# Reshaping an antibody against a small Streptomyces protein

A histidine sits amid the leucines and charged side chains of a helical binding site, offering a ring that can both stack and hydrogen-bond. It belongs to the target, a small hydrophilic protein from an unclassified Streptomyces.

Target: MTMGDEAAQQRKESEQRLLKAEHEVLGRENDLKDALRGDDPEAITRFRERLGEARRGLRNARGALER

Starting antibody Fv: VH: EVQLQQSGAELVKPGASVKLSCKASGYTFTSHYMHWVKQRPGQGLEWIGLILPLYDDPYYNEKFKTRATLTVDKSSSTAYMQLSSLTSEDSAVYYCARPPLITTLRVFDVWGTGTTVTVSS VL: QIVLTQSPALMAASPGEKVTITCSVSSSVDTGTVHWYQQKSETSPKPWIYGTSNLASGVPIRFSGSGSGTSYSLTISSLEAEDAATYYCQQAELGLSTFGGGTKLEIK

Predicted complex (target, then binder):
Amino acid sequence: MTMGDEAAQQRKESEQRLLKAEHEVLGRENDLKDALRGDDPEAITRFRERLGEARRGLRNARGALER
Amino acid sequence: EVQLQQSGAELVKPGASVKLSCKASGYTFTSHYMHWVKQRPGQGLEWIGLILPLYDDPYYNEKFKTRATLTVDKSSSTAYMQLSSLTSEDSAVYYCARPPLITTLRVFDVWGTGTTVTVSS
Amino acid sequence: QIVLTQSPALMAASPGEKVTITCSVSSSVDTGTVHWYQQKSETSPKPWIYGTSNLASGVPIRFSGSGSGTSYSLTISSLEAEDAATYYCQQAELGLSTFGGGTKLEIK
Repeated sequence: MTMGDEAAQQRKESEQRLLKAEHEVLGRENDLKDALRGDDPEAITRFRERLGEARRGLRNARGALER
Repeated sequence: EVQLQQSGAELVKPGASVKLSCKASGYTFTSHYMHWVKQRPGQGLEWIGLILPLYDDPYYNEKFKTRATLTVDKSSSTAYMQLSSLTSEDSAVYYCARPPLITTLRVFDVWGTGTTVTVSS
Repeated sequence: QIVLTQSPALMAASPGEKVTITCSVSSSVDTGTVHWYQQKSETSPKPWIYGTSNLASGVPIRFSGSGSGTSYSLTISSLEAEDAATYYCQQAELGLSTFGGGTKLEIK
């Protein structure tokens, strides 16, 4: 395995982490949408917090890929 | 070259189901969302849903949620859409389409060849 | 539920004319989520303009896009025969994607 092979593998792993983080945001947005439709105050609060966590994770994963 | 090759035309009866395929090549299948879009003759485009092949985790337009099923076969890089309880309103061309790997923009940069479904008695 | 209304549904124009087609969105959306596709007869749609104003690869510079909030447009500064097609706007973000009804552009 060469230095180029290791860099390519590292980029693939970073892209997979980013994809996972993006998918997490999608799931939490759908959860919040469902909670709003159901007018469940505790679920709305919970999923708003989870969405914030997911968005922070996405920002982190994008930063790691761009470095 | 990135390609999405879709299965051939289908002629089916009302009340039946159809399962359409979309074979991906030229890119890492698991790393991109796959979307499905309906287009009736002389009408516009209608989004059906998406699936992320890495997790086999679909999301649907509410209009289609009870009749559409999105799946993938990672080993053959193929996405599937099954549509049940068909009526004449389901006669359309169905496209698979993918966005770029990492984007909140969700523009579909590659489209499949389309599959024509005709529902007739 | 977001509705996209394109106008006009059908139009014809002569080569050299300026053409503007519009996409009205039922609720204000982020400009980064609005895209345009070109579709010619019996072919798949092609990405044409993304994020309101960015031309997709290979799109002639006579095309431009603009808009904000609920009002978006695609403009062709000087129509050419090869521009005859149907143009679709799309609003897309994580979750749900929605298309406009299309504008069919014909050459006189």

All structures and outcomes here are computed predictions, untested by experiment. Numbering runs sequentially along each chain. Each design mutates the template, meaning the best design so far.

## Design 1: heavy-chain H32N

Q: Heavy-chain H32 makes no lasting target contact. With asparagine, would the modelled antibody hold on more firmly?

A: No, about as firmly, so the template stays. Asparagine also misses the target, which probably explains the tie.

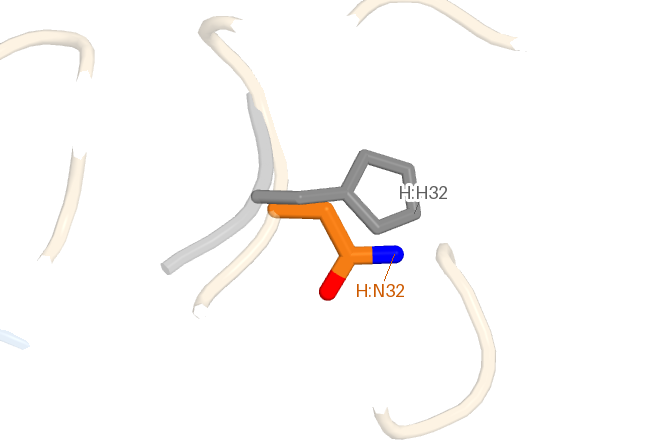
Heavy-chain H32N, old side chain gray and new orange, with no target residue (blue in other close-ups) near enough to draw. Here and below, any dashes link polar atoms that lie close in one sampled model; the description keeps to bonds found in a majority of the models.

## Design 2: heavy-chain Y33T

Q: Heavy-chain Y33 touches target E22 and L26 and hydrogen-bonds to H23. True or false: Y33T and the template are predicted to bind about equally?

A: False; Y33T is predicted to bind better and is kept. Threonine only grazes target L26, but heavy-chain Y60 gains a backbone hydrogen bond to target K33, and light-chain E93 a salt bridge to target R55. Removing bulk may let the antibody settle differently.

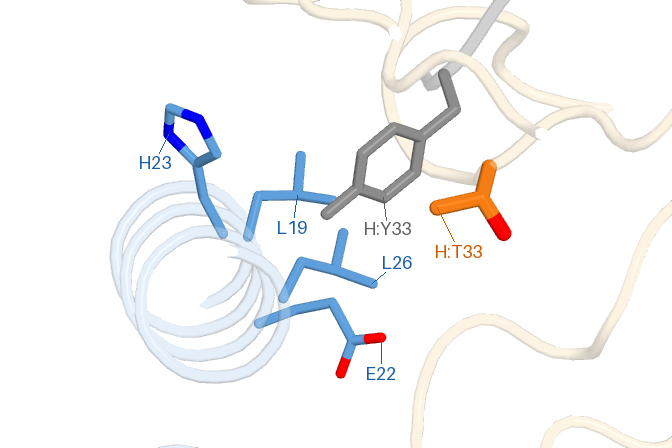
Heavy-chain Y33T with target L19, E22, H23 and L26.

## Design 3: heavy-chain D57Y and R106K

Q: Heavy-chain D57 hydrogen-bonds to target H23, and heavy-chain R106 pairs with target E22 and E29. How should these mutations affect complex formation?

A: It is predicted to be unaffected, and the template stands. Tyrosine rests against H23 and lysine pairs only with E22. Gains and losses elsewhere may cancel.

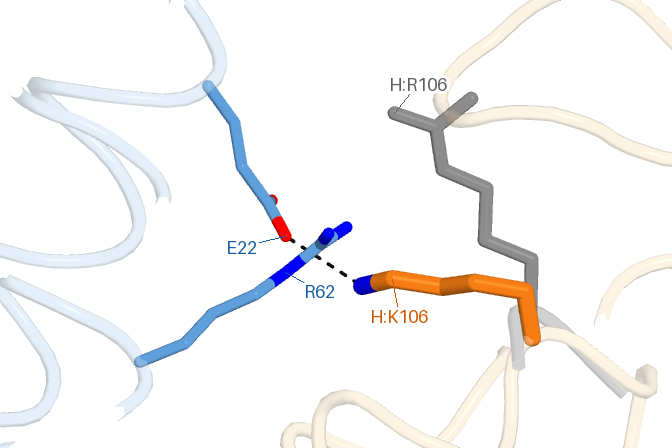
Heavy-chain R106K with target E22 and R62, the old binder overlaid on the new pose.

## Design 4: heavy-chain L52Y and light-chain E93R

Q: Heavy-chain L52 touches target H23, and light-chain E93 pairs with target R55. What do these mutations do to predicted affinity?

A: They lower it sharply and are dropped. No reliable pose emerges. Repulsion from target R55 is plausible, but neither mutation is isolated.

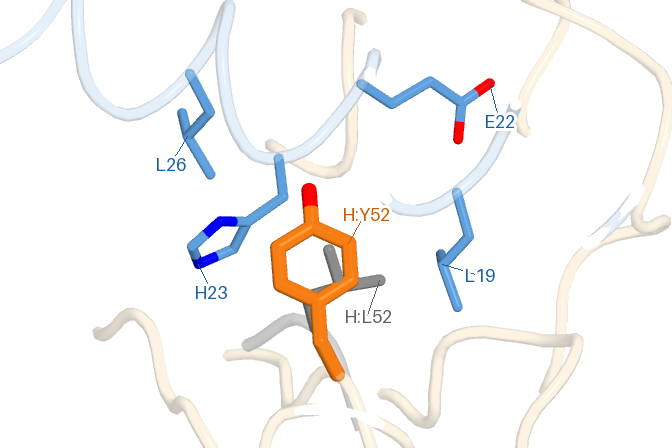
Heavy-chain L52Y with target L19, E22, H23 and L26.

## Design 5: heavy-chain H32N, L52F and D57Y

Q: Heavy-chain L52 and D57 contact target H23, while heavy-chain H32 has no steady partner. Does this combination improve or worsen predicted binding?

A: It improves it and becomes the template. Phenylalanine spreads across target L19, E22, H23 and L26, tyrosine meets H23, and asparagine brushes L19. Broader packing may help, though the credit cannot be divided.

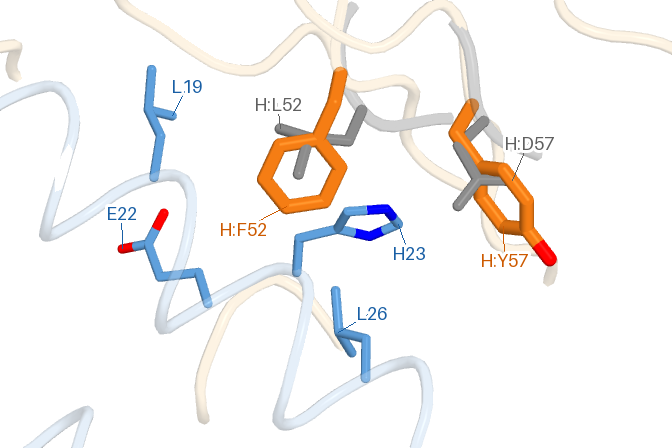
Heavy-chain L52F and D57Y with target L19, E22, H23 and L26.

## Design 6: heavy-chain Y55W and R106K

Q: Heavy-chain Y55 lies against target L19, K20 and H23, and heavy-chain R106 pairs with target E22. Would these mutations give a firmer modelled hold?

A: Yes, and both carry forward. Their partners are unchanged, so the contacts do not explain the gain.

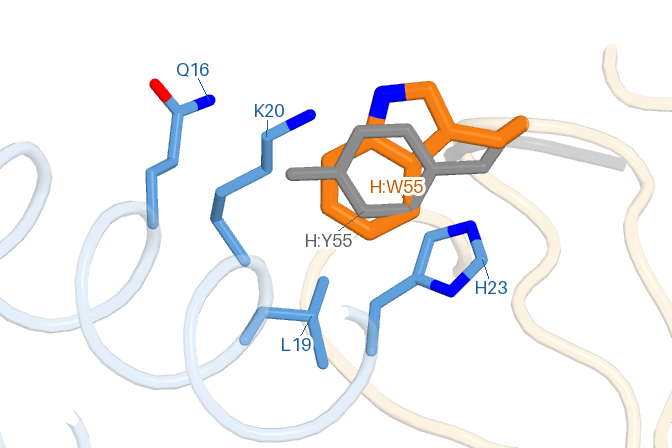
Heavy-chain Y55W with target Q16, L19, K20 and H23.

## Design 7: heavy-chain Y57Q, T104Y and K106R

Q: Heavy-chain Y57, T104 and K106 contact target H23, R62 and E22, respectively. True or false: this design matches the template in predicted binding?

A: False; it fares far worse and is discarded. Those contacts persist and the new tyrosine adds target E66, while light-chain L96 loses target L26. No single cause is evident.

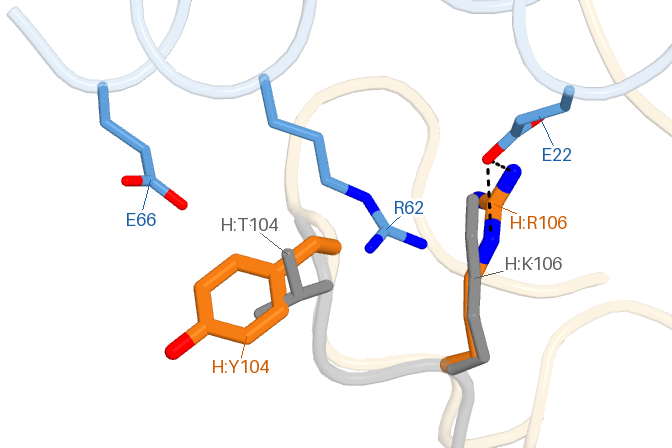
Heavy-chain T104Y and K106R with target E22, R62 and E66.

## Design 8: heavy-chain N32P and light-chain L94G

Q: Heavy-chain N32 brushes target L19, and light-chain L94 nestles among target E22, V25, L26 and L58. What happens to complex formation?

A: It is predicted to be strongly disfavoured, so the template stays. Glycine scarcely reaches L26, and proline has no steady partner. Lost hydrophobic packing is a likely cost, though proline may also disturb its loop.

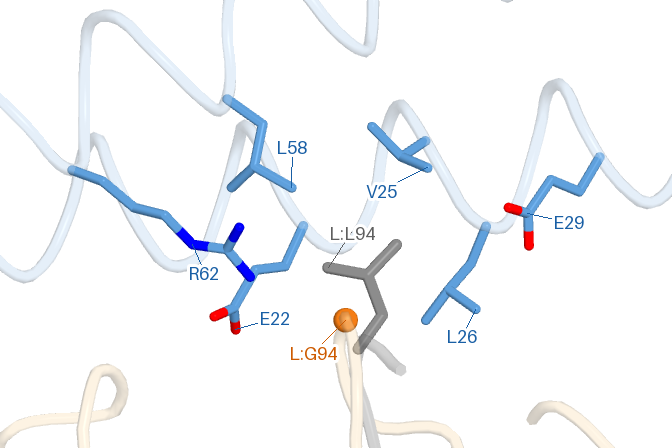
Light-chain L94G with target E22, V25, L26 and L58.

## Design 9: heavy-chain W55F and K106R

Q: Heavy-chain W55 covers target L19, K20 and H23, and heavy-chain K106 pairs with target E22. What do these mutations do to computed affinity?

A: Nothing meaningful, and neither is kept. Those contacts all survive, suggesting that another ring and another positive charge can serve.

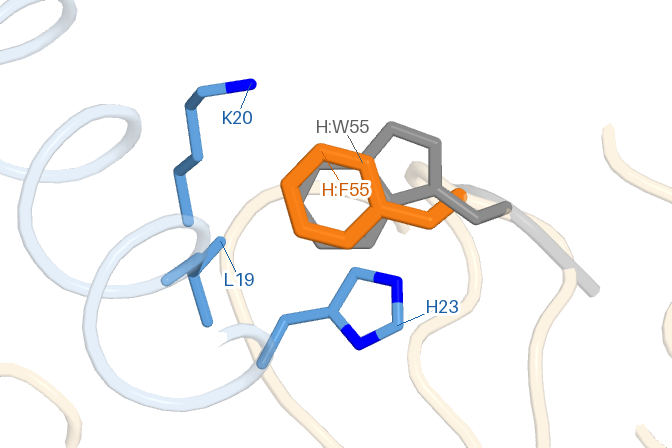
Heavy-chain W55F with target L19, K20 and H23.

## Design 10: heavy-chain L50F, Y59E and T103I

Q: Heavy-chain Y59 lines target H23, L26, G27 and N30. Heavy-chain L50 grazes target L26, and heavy-chain T103 has no steady partner. Do these mutations improve or worsen predicted binding?

A: They worsen it greatly and are dropped. The model finds no dependable pose. Trading a well-packed ring for a charge may hurt, but the other mutations could too.

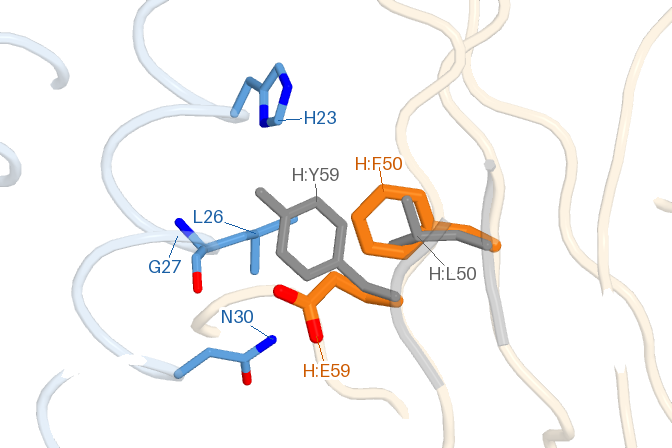
Heavy-chain Y59E and L50F overlaid on the earlier pose, with target H23, L26, G27 and N30.

## Design 11: heavy-chain W55Q

Q: Heavy-chain W55 covers target L19, K20 and H23. With glutamine, would the modelled antibody hold on more firmly?

A: No, less firmly, so tryptophan stays. Glutamine retains only H23, suggesting that spanning this patch takes a broad ring.

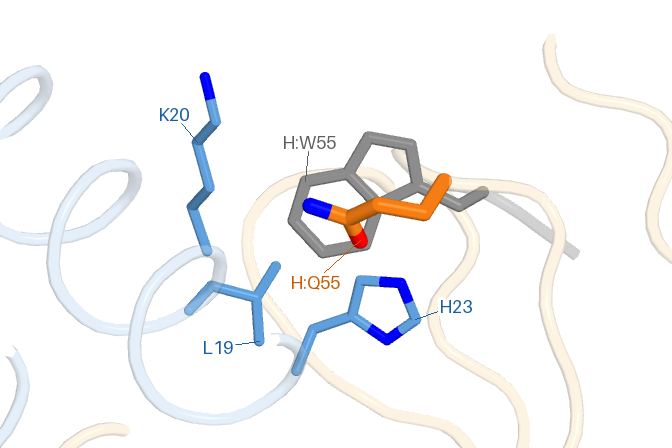
Heavy-chain W55Q with target L19, K20 and H23.

## Design 12: heavy-chain L101K

Q: Heavy-chain L101 touches target E15. True or false: L101K and the template are expected to bind about equally?

A: True, and the template stands. Lysine adds a salt bridge to E15, perhaps offset by the cost of stripping water from both charges.

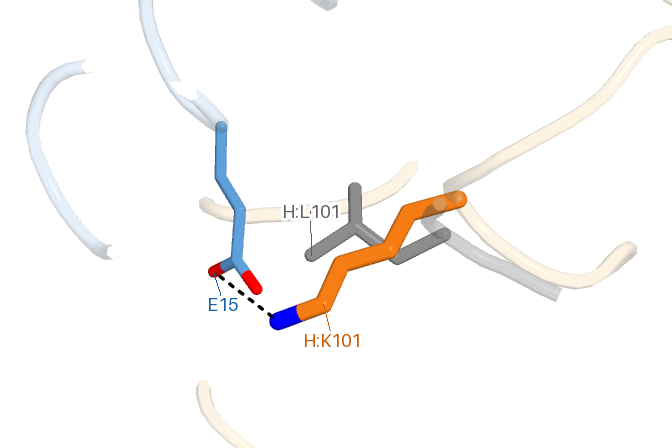
Heavy-chain L101K with target E15.

## Design 13: heavy-chain N32Y and L101P, light-chain L96V

Q: Heavy-chain N32 brushes target L19, heavy-chain L101 touches target E15, and light-chain L96 meets target L26. How should complex formation respond?

A: It is predicted to be favoured, and all three join the template. Valine keeps L26, while the other new residues lack steady contacts. Heavy-chain Y57 gains a hydrogen bond to target N30, and heavy-chain Y59 shifts from target H23 to E29, so the combined benefit may be indirect.

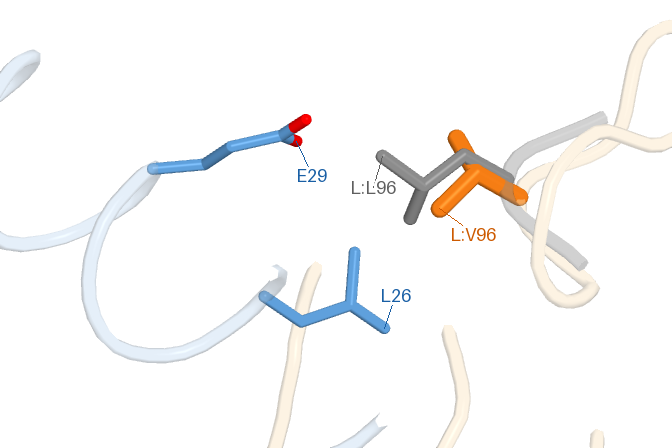
Light-chain L96V with target L26 and E29.

## Design 14: heavy-chain F52W

Q: Heavy-chain F52 sits among target L19, E22, H23 and L26. What does tryptophan do to predicted affinity?

A: It lowers it sharply and is rejected. Its partners are the same, but heavy-chain L50 loses target L26 and heavy-chain K65 loses its salt bridge to target D34. The larger ring may wedge the surfaces apart.

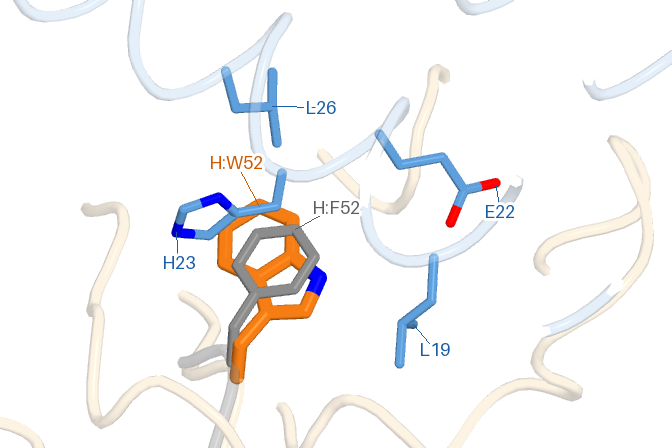
Heavy-chain F52W with target L19, E22, H23 and L26.

## Design 15: heavy-chain F52I and Y59N

Q: Heavy-chain F52 occupies that same patch, while heavy-chain Y59 touches target L26 and N30 and hydrogen-bonds to E29 and K33. Does this pair improve or worsen modelled binding?

A: It worsens it greatly, leaving the template unchanged. Isoleucine reaches only target L19 and H23, and asparagine loses the hydrogen bonds. Either loss could matter.

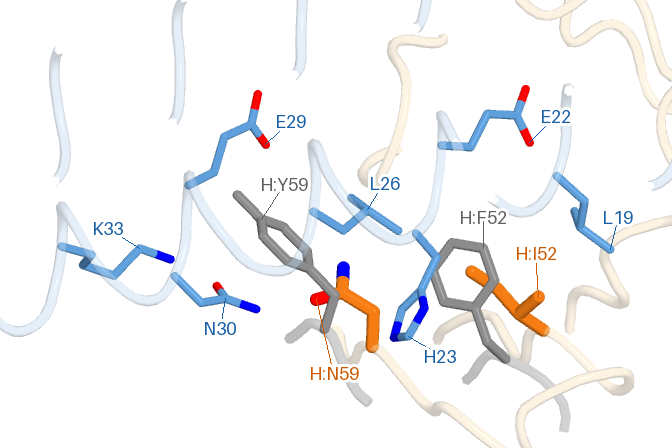
Heavy-chain F52I and Y59N with target L19, E22, H23, L26, E29, N30 and K33.

## Design 16: heavy-chain F52H

Q: Heavy-chain F52 spans target L19, E22, H23 and L26. Would histidine give a firmer predicted hold?

A: No, a far weaker one, so phenylalanine stays. Histidine loses E22 and L26, probably being too small and polar for this patch.

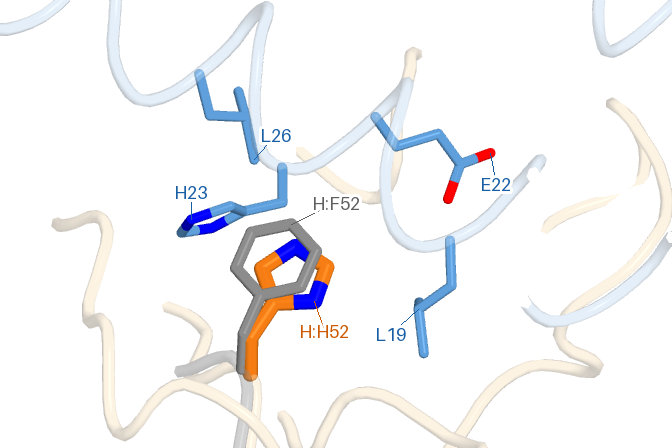
Heavy-chain F52H with target L19, E22, H23 and L26.

## What this target wants

Design 13 is the best overall, predicted to bind far better than the start. It carries heavy-chain H32Y, Y33T, L52F, Y55W, D57Y, L101P and R106K, plus light-chain L96V.

Final sequence: VH: EVQLQQSGAELVKPGASVKLSCKASGYTFTSYTMHWVKQRPGQGLEWIGLIFPLWDYPYYNEKFKTRATLTVDKSSSTAYMQLSSLTSEDSAVYYCARPPPITTLKVFDVWGTGTTVTVSS VL: QIVLTQSPALMAASPGEKVTITCSVSSSVDTGTVHWYQQKSETSPKPWIYGTSNLASGVPIRFSGSGSGTSYSLTISSLEAEDAATYYCQQAELGVSTFGGGTKLEIK

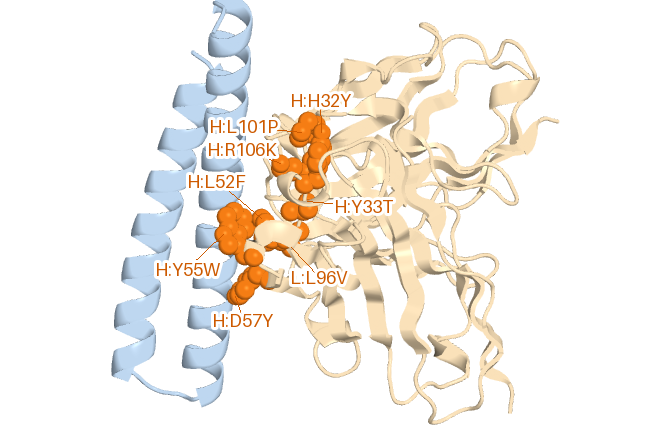
The final complex, target pale blue and binder pale orange, with side chains that differ from the start as orange spheres.

The predictions favour aromatic side chains along the helix around target H23. On the heavy chain, that means phenylalanine at 52, a broad ring at 55 and tyrosines at 57 and 59, with the smaller threonine preferred to tyrosine at 33. Light-chain L94 and V96 add hydrophobic cover over target L26.

Complementary charges surround this core. Lysine or arginine at heavy-chain 106 meets target E22, heavy-chain E62 meets target K33 and R37, and light-chain E93 meets target R62.

The predictions argue most directly against tryptophan or histidine at heavy-chain 52 and glutamine at 55. Removing the rings at heavy-chain 57 or 59, shrinking light-chain L94 or reversing the charge of light-chain E93 also looks risky, though that evidence comes only from combined mutations.